# Redesigning an antibody Fv against a Myxococcus ABM domain protein

The target was an ABM domain-containing protein from Myxococcus: MAVMVMVKLRSQSEYDAVARELVRRGVTSTALLSHVSAATDEGFLVVDIWPSRQAWEQFVSSKLEPCMKAVPGIARPEVRIFEAYNVGWPGRMAEAEEQPQAH

The starting Fv, with VH and VL each numbered sequentially, was: VH: EVQLQQSGPELEKPGASVKISCKASGYTNNYYYINWVKQSNGKSLEWIGNIDFDNGDTSYNQKFKGRATLTVDKSSSTAYMQLKSLTSEDSAVYYCARASYLLYEMRYWGQGTTLTVSS VL: DIQMTQSPASLSASVGETVTITCRASKNIGNNLAWYQQKQGKSPQLLVYNANLLYEGVPSRFSGSGSGTQFSLKINSLQPEDFGSYYCQHYSTNSYTFGGGTKLEIK

Predicted complex (target, then binder):
Amino acid sequence: MAVMVMVKLRSQSEYDAVARELVRRGVTSTALLSHVSAATDEGFLVVDIWPSRQAWEQFVSSKLEPCMKAVPGIARPEVRIFEAYNVGWPGRMAEAEEQPQAH
Amino acid sequence: EVQLQQSGPELEKPGASVKISCKASGYTNNYYYINWVKQSNGKSLEWIGNIDFDNGDTSYNQKFKGRATLTVDKSSSTAYMQLKSLTSEDSAVYYCARASYLLYEMRYWGQGTTLTVSS
Amino acid sequence: DIQMTQSPASLSASVGETVTITCRASKNIGNNLAWYQQKQGKSPQLLVYNANLLYEGVPSRFSGSGSGTQFSLKINSLQPEDFGSYYCQHYSTNSYTFGGGTKLEIK
Repeated sequence: MAVMVMVKLRSQSEYDAVARELVRRGVTSTALLSHVSAATDEGFLVVDIWPSRQAWEQFVSSKLEPCMKAVPGIARPEVRIFEAYNVGWPGRMAEAEEQPQAH
Repeated sequence: EVQLQQSGPELEKPGASVKISCKASGYTNNYYYINWVKQSNGKSLEWIGNIDFDNGDTSYNQKFKGRATLTVDKSSSTAYMQLKSLTSEDSAVYYCARASYLLYEMRYWGQGTTLTVSS
Repeated sequence: DIQMTQSPASLSASVGETVTITCRASKNIGNNLAWYQQKQGKSPQLLVYNANLLYEGVPSRFSGSGSGTQFSLKINSLQPEDFGSYYCQHYSTNSYTFGGGTKLEIK
């Protein structure tokens, strides 16, 4: 079952630092279905769609946690996960080109 | 498999200090927190605080701030909780429990350490 | 500070019955809630996280529901091994709060 993962960082600079670390470590592919990020009035929000909670957890333990822990001064982010009720894009689902992730 | 092995039972007098250990094994990385939880009267659970096993950063429940001290020894893969100025209200079972850096739930628990404080 | 009010404090039920345990948060906590089971003489074990996600290996007769301030743990078709205590827990970046617990006794 697909999950929606929301990660809230303090700033775009934290997001960019994590993204650079993912690239530096050669993270070029994931099971990620969709990645969106934006500045909000409460910080910098990342919204991901993953094909399963297990896929998210595997990415977290093997890639994302090491990358975040390598960024000096990064705060432990807020993470919220929901079962996806509906996942859709006009004409396509889950076939989008992978995007760099900074969580 | 992740395992947390705690030190054995403690018997102390009021006013003393105690240090409880939590030895970790089966890890594939060091990106997690060790949480400490007090269980009073076999029922009430209270979070004491946690420590980032990698860098030693701590957070404490305000109720225990100043009396509890959390530390890690990475070379022995062991976390410690020291509790000072003991009273009879500190008689409880103390657990260590692991949560990953980004997955906050406590998935792995130690077996518990019984502390008895009596005069 | 977040307070978690759990009810009932104790509950007696027969094997095969369905029981529901509830937990109320003093503020909206979204879905940042876990449920733990503690069998007599043992450590707590994770049952449910994110309010409604079953931890790996947990029987499907367990289910979590709710969000915001109102949460429930439901146990369908109660088994003898379900005897013990149950705790809800709010979790956040650097803070954890447990409910008062529910002791489930088999009639």

Every structure and outcome described here came from a model's predictions, and none from an experiment.

1. Checked in silico, VL Thr93Met looked like a wash. Like threonine, the methionine in CDR-L3 lay against target Arg76 and hydrogen-bonded to it through the backbone. It also reached target Glu78, but packing on target Glu65 and Glu83 was lost elsewhere. The starting design was kept.

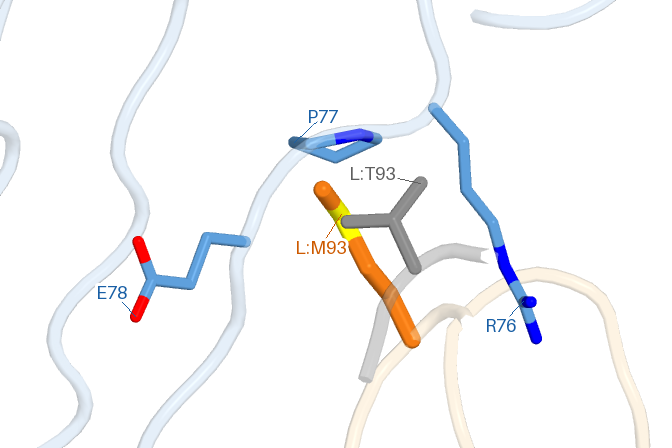
VL Thr93Met near target Arg76, Pro77 and Glu78, with the old side chain in gray, the new one in orange and target residues in blue. In every panel, a dashed line is a polar contact in that particular model; the discussion ignores those that don't recur across predictions.

2. After VL Gly30Tyr/Asn32Leu, the binder showed a predicted gain in affinity. Both CDR-L1 positions had only grazed the target. Now Tyr30 rested on target Arg80, and Leu32 on target Glu78 and Arg80. Covering this strand with larger side chains plausibly helped, though neither swap was tested alone. Polar contacts shifted too: VL Leu54 and Tyr96 gained hydrogen bonds, while VL Asn50 lost one and VH Glu105 lost a salt bridge. Both swaps were carried forward.

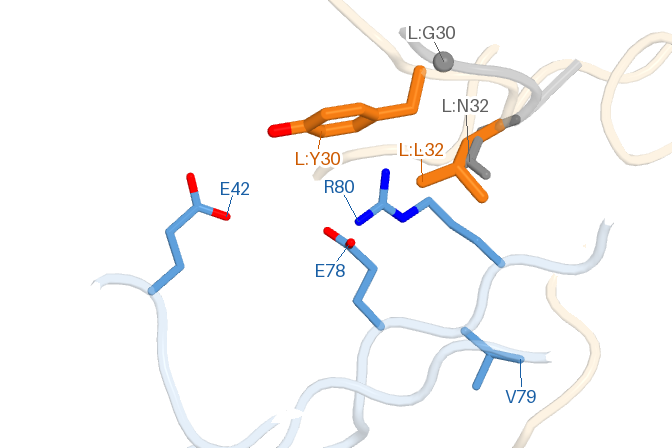
VL Gly30Tyr/Asn32Leu beside target Glu42, Glu78, Val79 and Arg80.

3. The VL Tyr30Arg/Tyr49Leu variant was predicted to bind far less strongly than the best design so far. It could not be placed reliably on the target, so any explanation rests on the old contacts. Arg30 would have put a positive charge beside target Arg80, and leucine could not make the hydrogen bonds from framework Tyr49 to target Arg53 and Glu57. Both swaps were dropped.

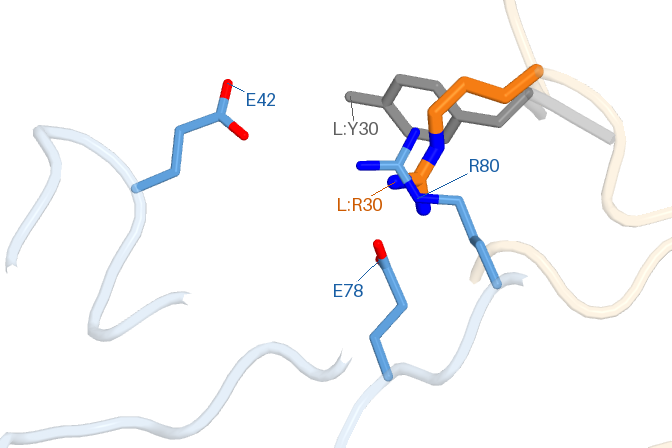
VL Tyr30Arg laid onto the earlier design's pose, near target Glu42, Glu78 and Arg80.

4. With VH Tyr101Asp/VL Asn50Phe, the modelled binder ended up binding far worse. Tyr101 in CDR-H3 had spread across target Glu65, Met68, Lys69, Arg76 and Pro77. Aspartate formed a salt bridge with Lys69 but kept only the packing on Arg76, and VH Asp54 lost its own bridge to that lysine. Phe50 in CDR-L2 settled against target Val79, Arg80 and Ile81, where asparagine had made little contact. Losing the tyrosine ring may have outweighed that addition, and the pair was discarded.

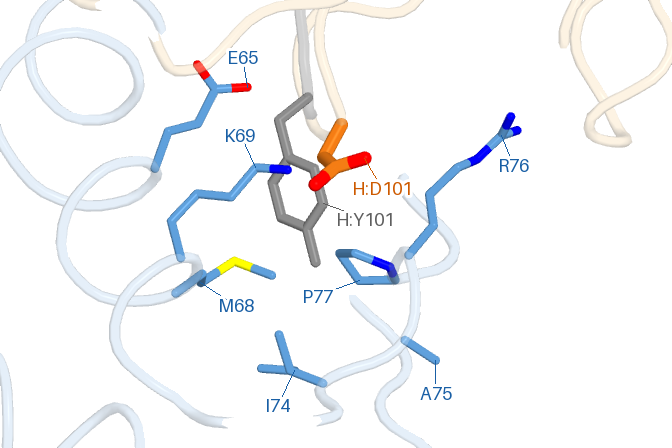
VH Tyr101Asp among target Glu65, Met68, Lys69, Arg76 and Pro77.

5. The computed binding call for VH Tyr31His/Arg107Leu was a large loss. Histidine in CDR-H1 preserved the tyrosine's contacts with target Glu65, Pro66 and Lys69. Leucine in CDR-H3, however, gave up the arginine's salt bridge to target Glu57, and VL Tyr49 lost its hydrogen bond to the same glutamate. That made position 107 the likelier cause, without clearing position 31. Neither swap was kept.

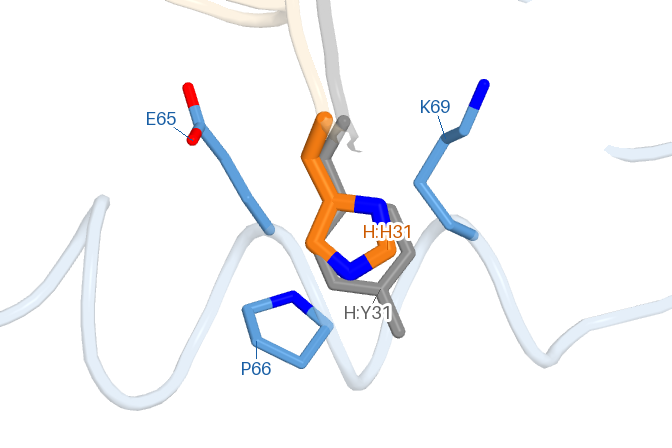
VH Tyr31His next to target Glu65, Pro66 and Lys69.

6. VH Asp57Glu was predicted to be binding-neutral. This CDR-H2 position had no lasting contact with the target before or after, and the swap preserved its charge. A hydrogen bond appeared between VH Tyr104 and target Arg76 without evident benefit, and the best design so far stayed as it was.

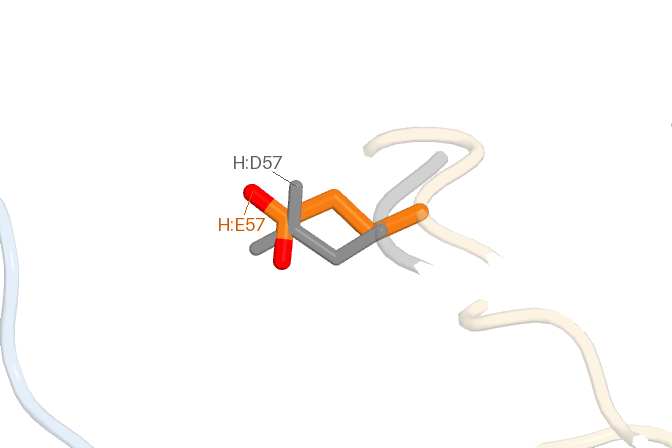
VH Asp57Glu, with no target residue close enough to be drawn.

7. In silico, VH Asp57Glu/Met106Phe looked like an upgrade. Neither position engaged the target steadily with either side chain, and the new hydrogen bond from VH Tyr104 to target Arg76 had also appeared with Asp57Glu alone. The comparison with trial 6 therefore pointed to Phe106, at least alongside VH Glu57. The contacts did not explain the gain, although the ring might have braced CDR-H3 from within. Both swaps were carried forward.

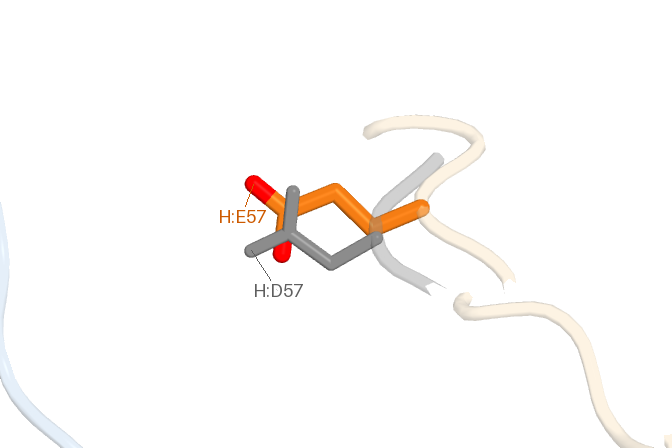
The VH Asp57Glu swap of this pair, with no target residue near enough to show.

8. After VH Asp52Thr/Tyr101Gly, the binder showed a large loss in predicted affinity, and no trustworthy bound structure emerged. Threonine removed the CDR-H2 charge that had paired with target Lys69. Glycine removed the broadly packed ring at position 101 and probably loosened the loop as well. Either could have done the damage, and both were dropped.

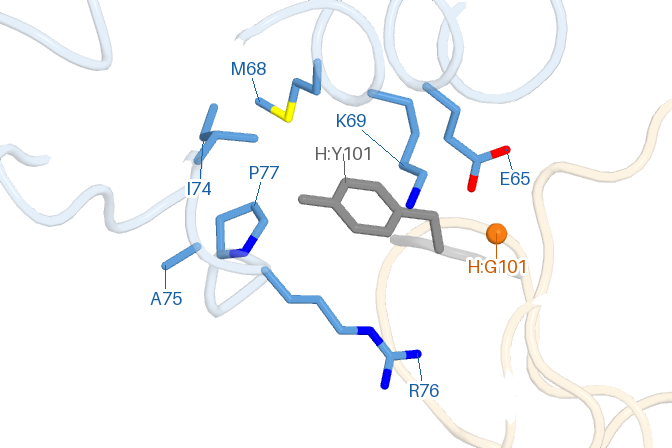
VH Tyr101Gly overlaid on the earlier design's pose, with target Glu65, Met68, Lys69, Arg76 and Pro77.

9. The VH Ala99Gln/VL Leu53Glu variant was expected to bind far less strongly. Leu53 in CDR-L2 had lain against target Arg53, Ile81 and Glu83. Glutamate gained a salt bridge to target Arg53, but lost the Ile81 contact and brought a negative charge close to Glu83, plausibly a poor trade. Gln99 in CDR-H3 only brushed target Arg76, as alanine had, though its extra bulk could also have mattered. The pair was set aside.

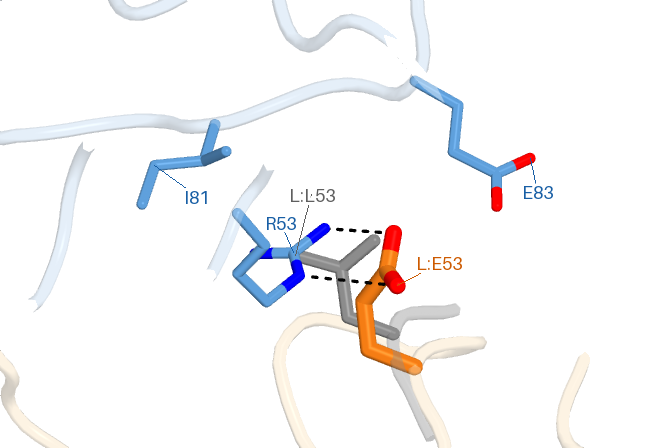
VL Leu53Glu beside target Arg53, Ile81 and Glu83.

10. As for VH Leu102Arg, the binder ended up far worse in predicted binding. This CDR-H3 leucine had nestled among target Val60, Leu64, Glu65, Met68, Pro77 and Val79, a mostly hydrophobic pocket. With arginine, the model found no convincing way to dock the Fv. A long, charged side chain probably could not be buried there, even with Glu65 nearby. Leucine stayed.

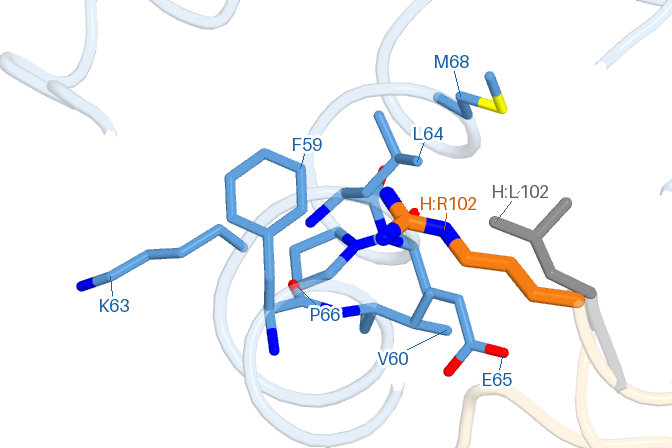
VH Leu102Arg laid onto the earlier design's pose, near target Val60, Leu64, Glu65 and Met68.

11. The modelled binding call for VH Tyr101Gln was a large loss. Glutamine kept the backbone hydrogen bonds to target Glu65 and Arg76 and still leaned on Arg76, but the packing against Glu65, Met68, Lys69 and Pro77 disappeared. New contacts from VH Tyr104 to target Glu78 and Val79 did not compensate. This single swap suggested that the ring's broad coverage mattered, in line with trials 4 and 8. Tyrosine was retained.

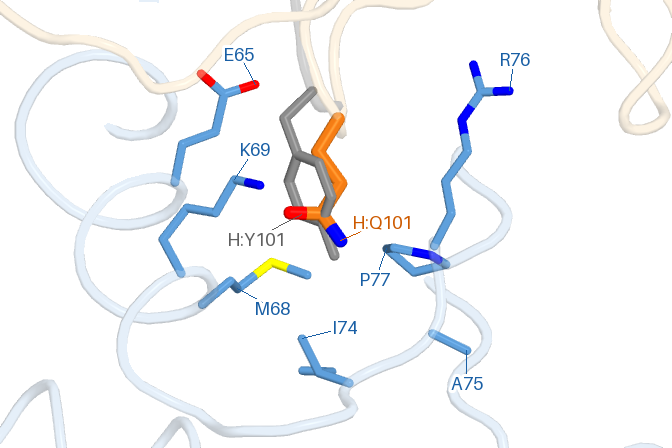
VH Tyr101Gln among target Glu65, Met68, Lys69, Arg76 and Pro77.

12. VH Tyr31Lys/Tyr33Phe was a predicted loss for binding. The CDR-H1 contacts offered little explanation: Lys31 still touched target Pro66 and Lys69 and added Glu65, while Phe33 sat on target Arg76 as tyrosine had. A positive charge near Lys69 or the missing hydroxyl at position 33 might have been responsible. Both tyrosines stayed.

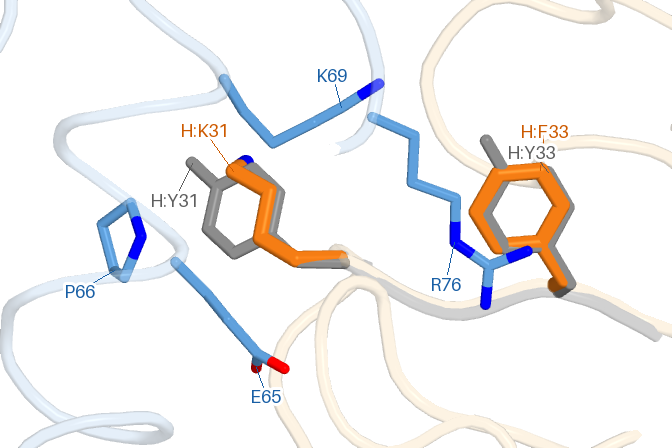
VH Tyr31Lys/Tyr33Phe with target Glu65, Pro66, Lys69 and Arg76.

13. Checked computationally, VL Leu54Glu/Tyr96Glu looked like a wash. Position 54 in CDR-L2 held target Arg53 through its backbone, and that hydrogen bond survived the new side chain. Glu96 in CDR-L3 lost the tyrosine's hydrogen bond to target Arg76, suggesting that the bond was dispensable or that the two swaps offset each other. Neither was adopted.

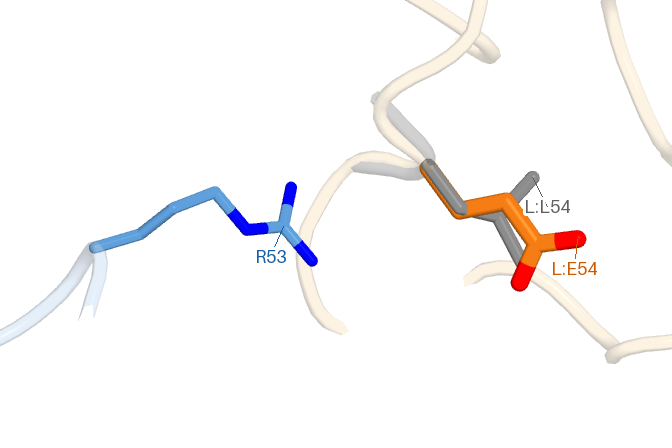
VL Leu54Glu next to target Arg53.

14. After VH Ser100Asn, predicted affinity fell relative to the best design so far. The backbone at this CDR-H3 position still bonded to target Arg76, but the serine's hydrogen bond to target Glu65 was gone. Asparagine can also donate hydrogen bonds, so the short hydroxyl probably just had the better geometry. Serine was kept.

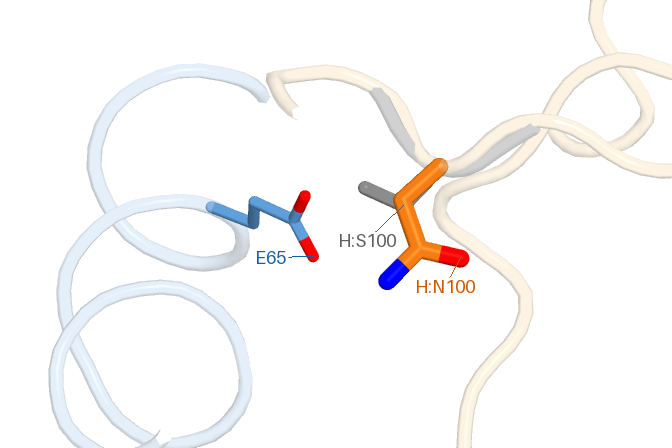
VH Ser100Asn beside target Glu65.

15. The VH Ala99Tyr variant was predicted to bind far less strongly, and its placement on the target was uncertain. Alanine had only skimmed target Arg76, so there was little direct contact to lose. More likely, the large ring crowded the base of CDR-H3, a reading that also fitted the glutamine in trial 9. Alanine remained.

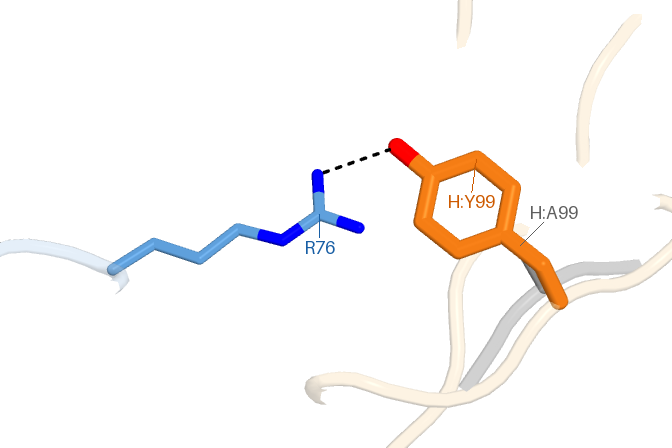
VH Ala99Tyr overlaid on the earlier design's pose, near target Arg76.

16. With VH Leu103Met, the binder ended up binding better in the model. Leucine at this CDR-H3 position had touched target Glu57 and Val60, whereas methionine kept only Glu57, so direct packing did not account for the gain. VH Tyr101 did pick up a hydrogen bond to the backbone of target Ala75, hinting that the more flexible side chain let the loop settle differently. The swap was carried forward.

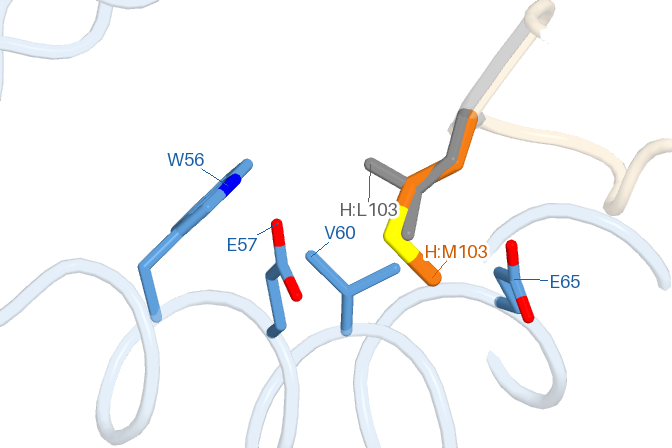
VH Leu103Met near target Trp56, Glu57, Val60 and Glu65.

17. The computed binding call for VH Arg107Ala/VL Leu54Phe was a large loss. Phe54 preserved the backbone hydrogen bond to target Arg53, while Ala107 gave up the salt bridge to target Glu57. The echo of trial 5 pointed toward the missing arginine, although it had been removed alongside another swap both times. The pair was dropped.

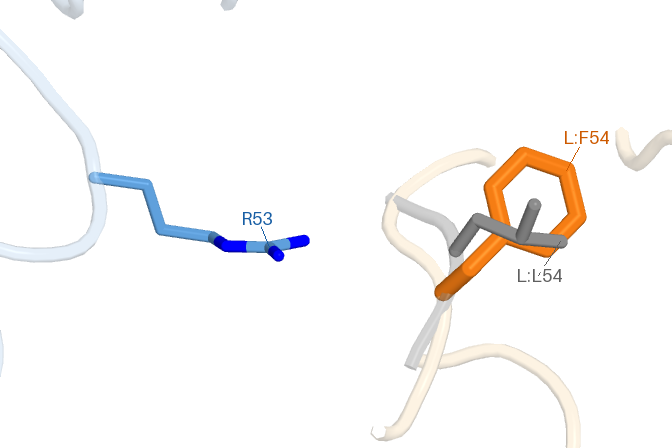
VL Leu54Phe next to target Arg53.

The best design overall came from trial 16 and carried VH Asp57Glu/Leu103Met/Met106Phe and VL Gly30Tyr/Asn32Leu. It was predicted to bind far better than the starting Fv, with a confidently modelled interface.

Its sequence was: VH: EVQLQQSGPELEKPGASVKISCKASGYTNNYYYINWVKQSNGKSLEWIGNIDFDNGETSYNQKFKGRATLTVDKSSSTAYMQLKSLTSEDSAVYYCARASYLMYEFRYWGQGTTLTVSS VL: DIQMTQSPASLSASVGETVTITCRASKNIYNLLAWYQQKQGKSPQLLVYNANLLYEGVPSRFSGSGSGTQFSLKINSLQPEDFGSYYCQHYSTNSYTFGGGTKLEIK

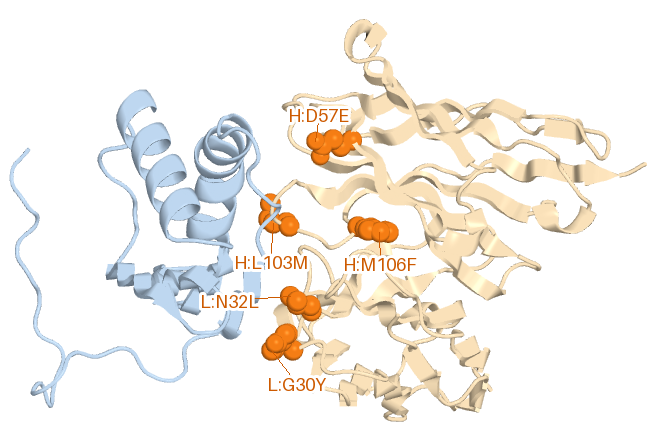
The whole final complex, with the target in pale blue, the binder in pale orange and side chains that differ from the start as orange spheres.

Against this target, the predictions favored an interface built around CDR-H3. At its center were a broad aromatic ring at VH 101, spanning target Glu65, Met68, Lys69, Arg76 and Pro77, and a hydrophobic leucine at VH 102 in the neighboring pocket. Around them, the model preferred a small residue at VH 99, a serine at VH 100 to reach target Glu65, methionine at VH 103 and phenylalanine at VH 106, even though the last made no steady contact with the target.

At the edges, where the evidence came from paired swaps, the predictions favored keeping complementary charges: VH Arg107 opposite target Glu57, and VH Asp52 opposite target Lys69. They also favored tyrosines at VH 31 and 33, bulky uncharged side chains at VL 30 and 32 over target Glu78 and Arg80, a hydrogen-bonding tyrosine at VL 49 and leucine at VL 53. The clearest things to avoid were losing the ring at VH 101, putting a charge at VH 102 and adding bulk at VH 99. Trading packing for a new salt bridge, or placing like charges side by side, also featured in variants with much weaker predicted binding.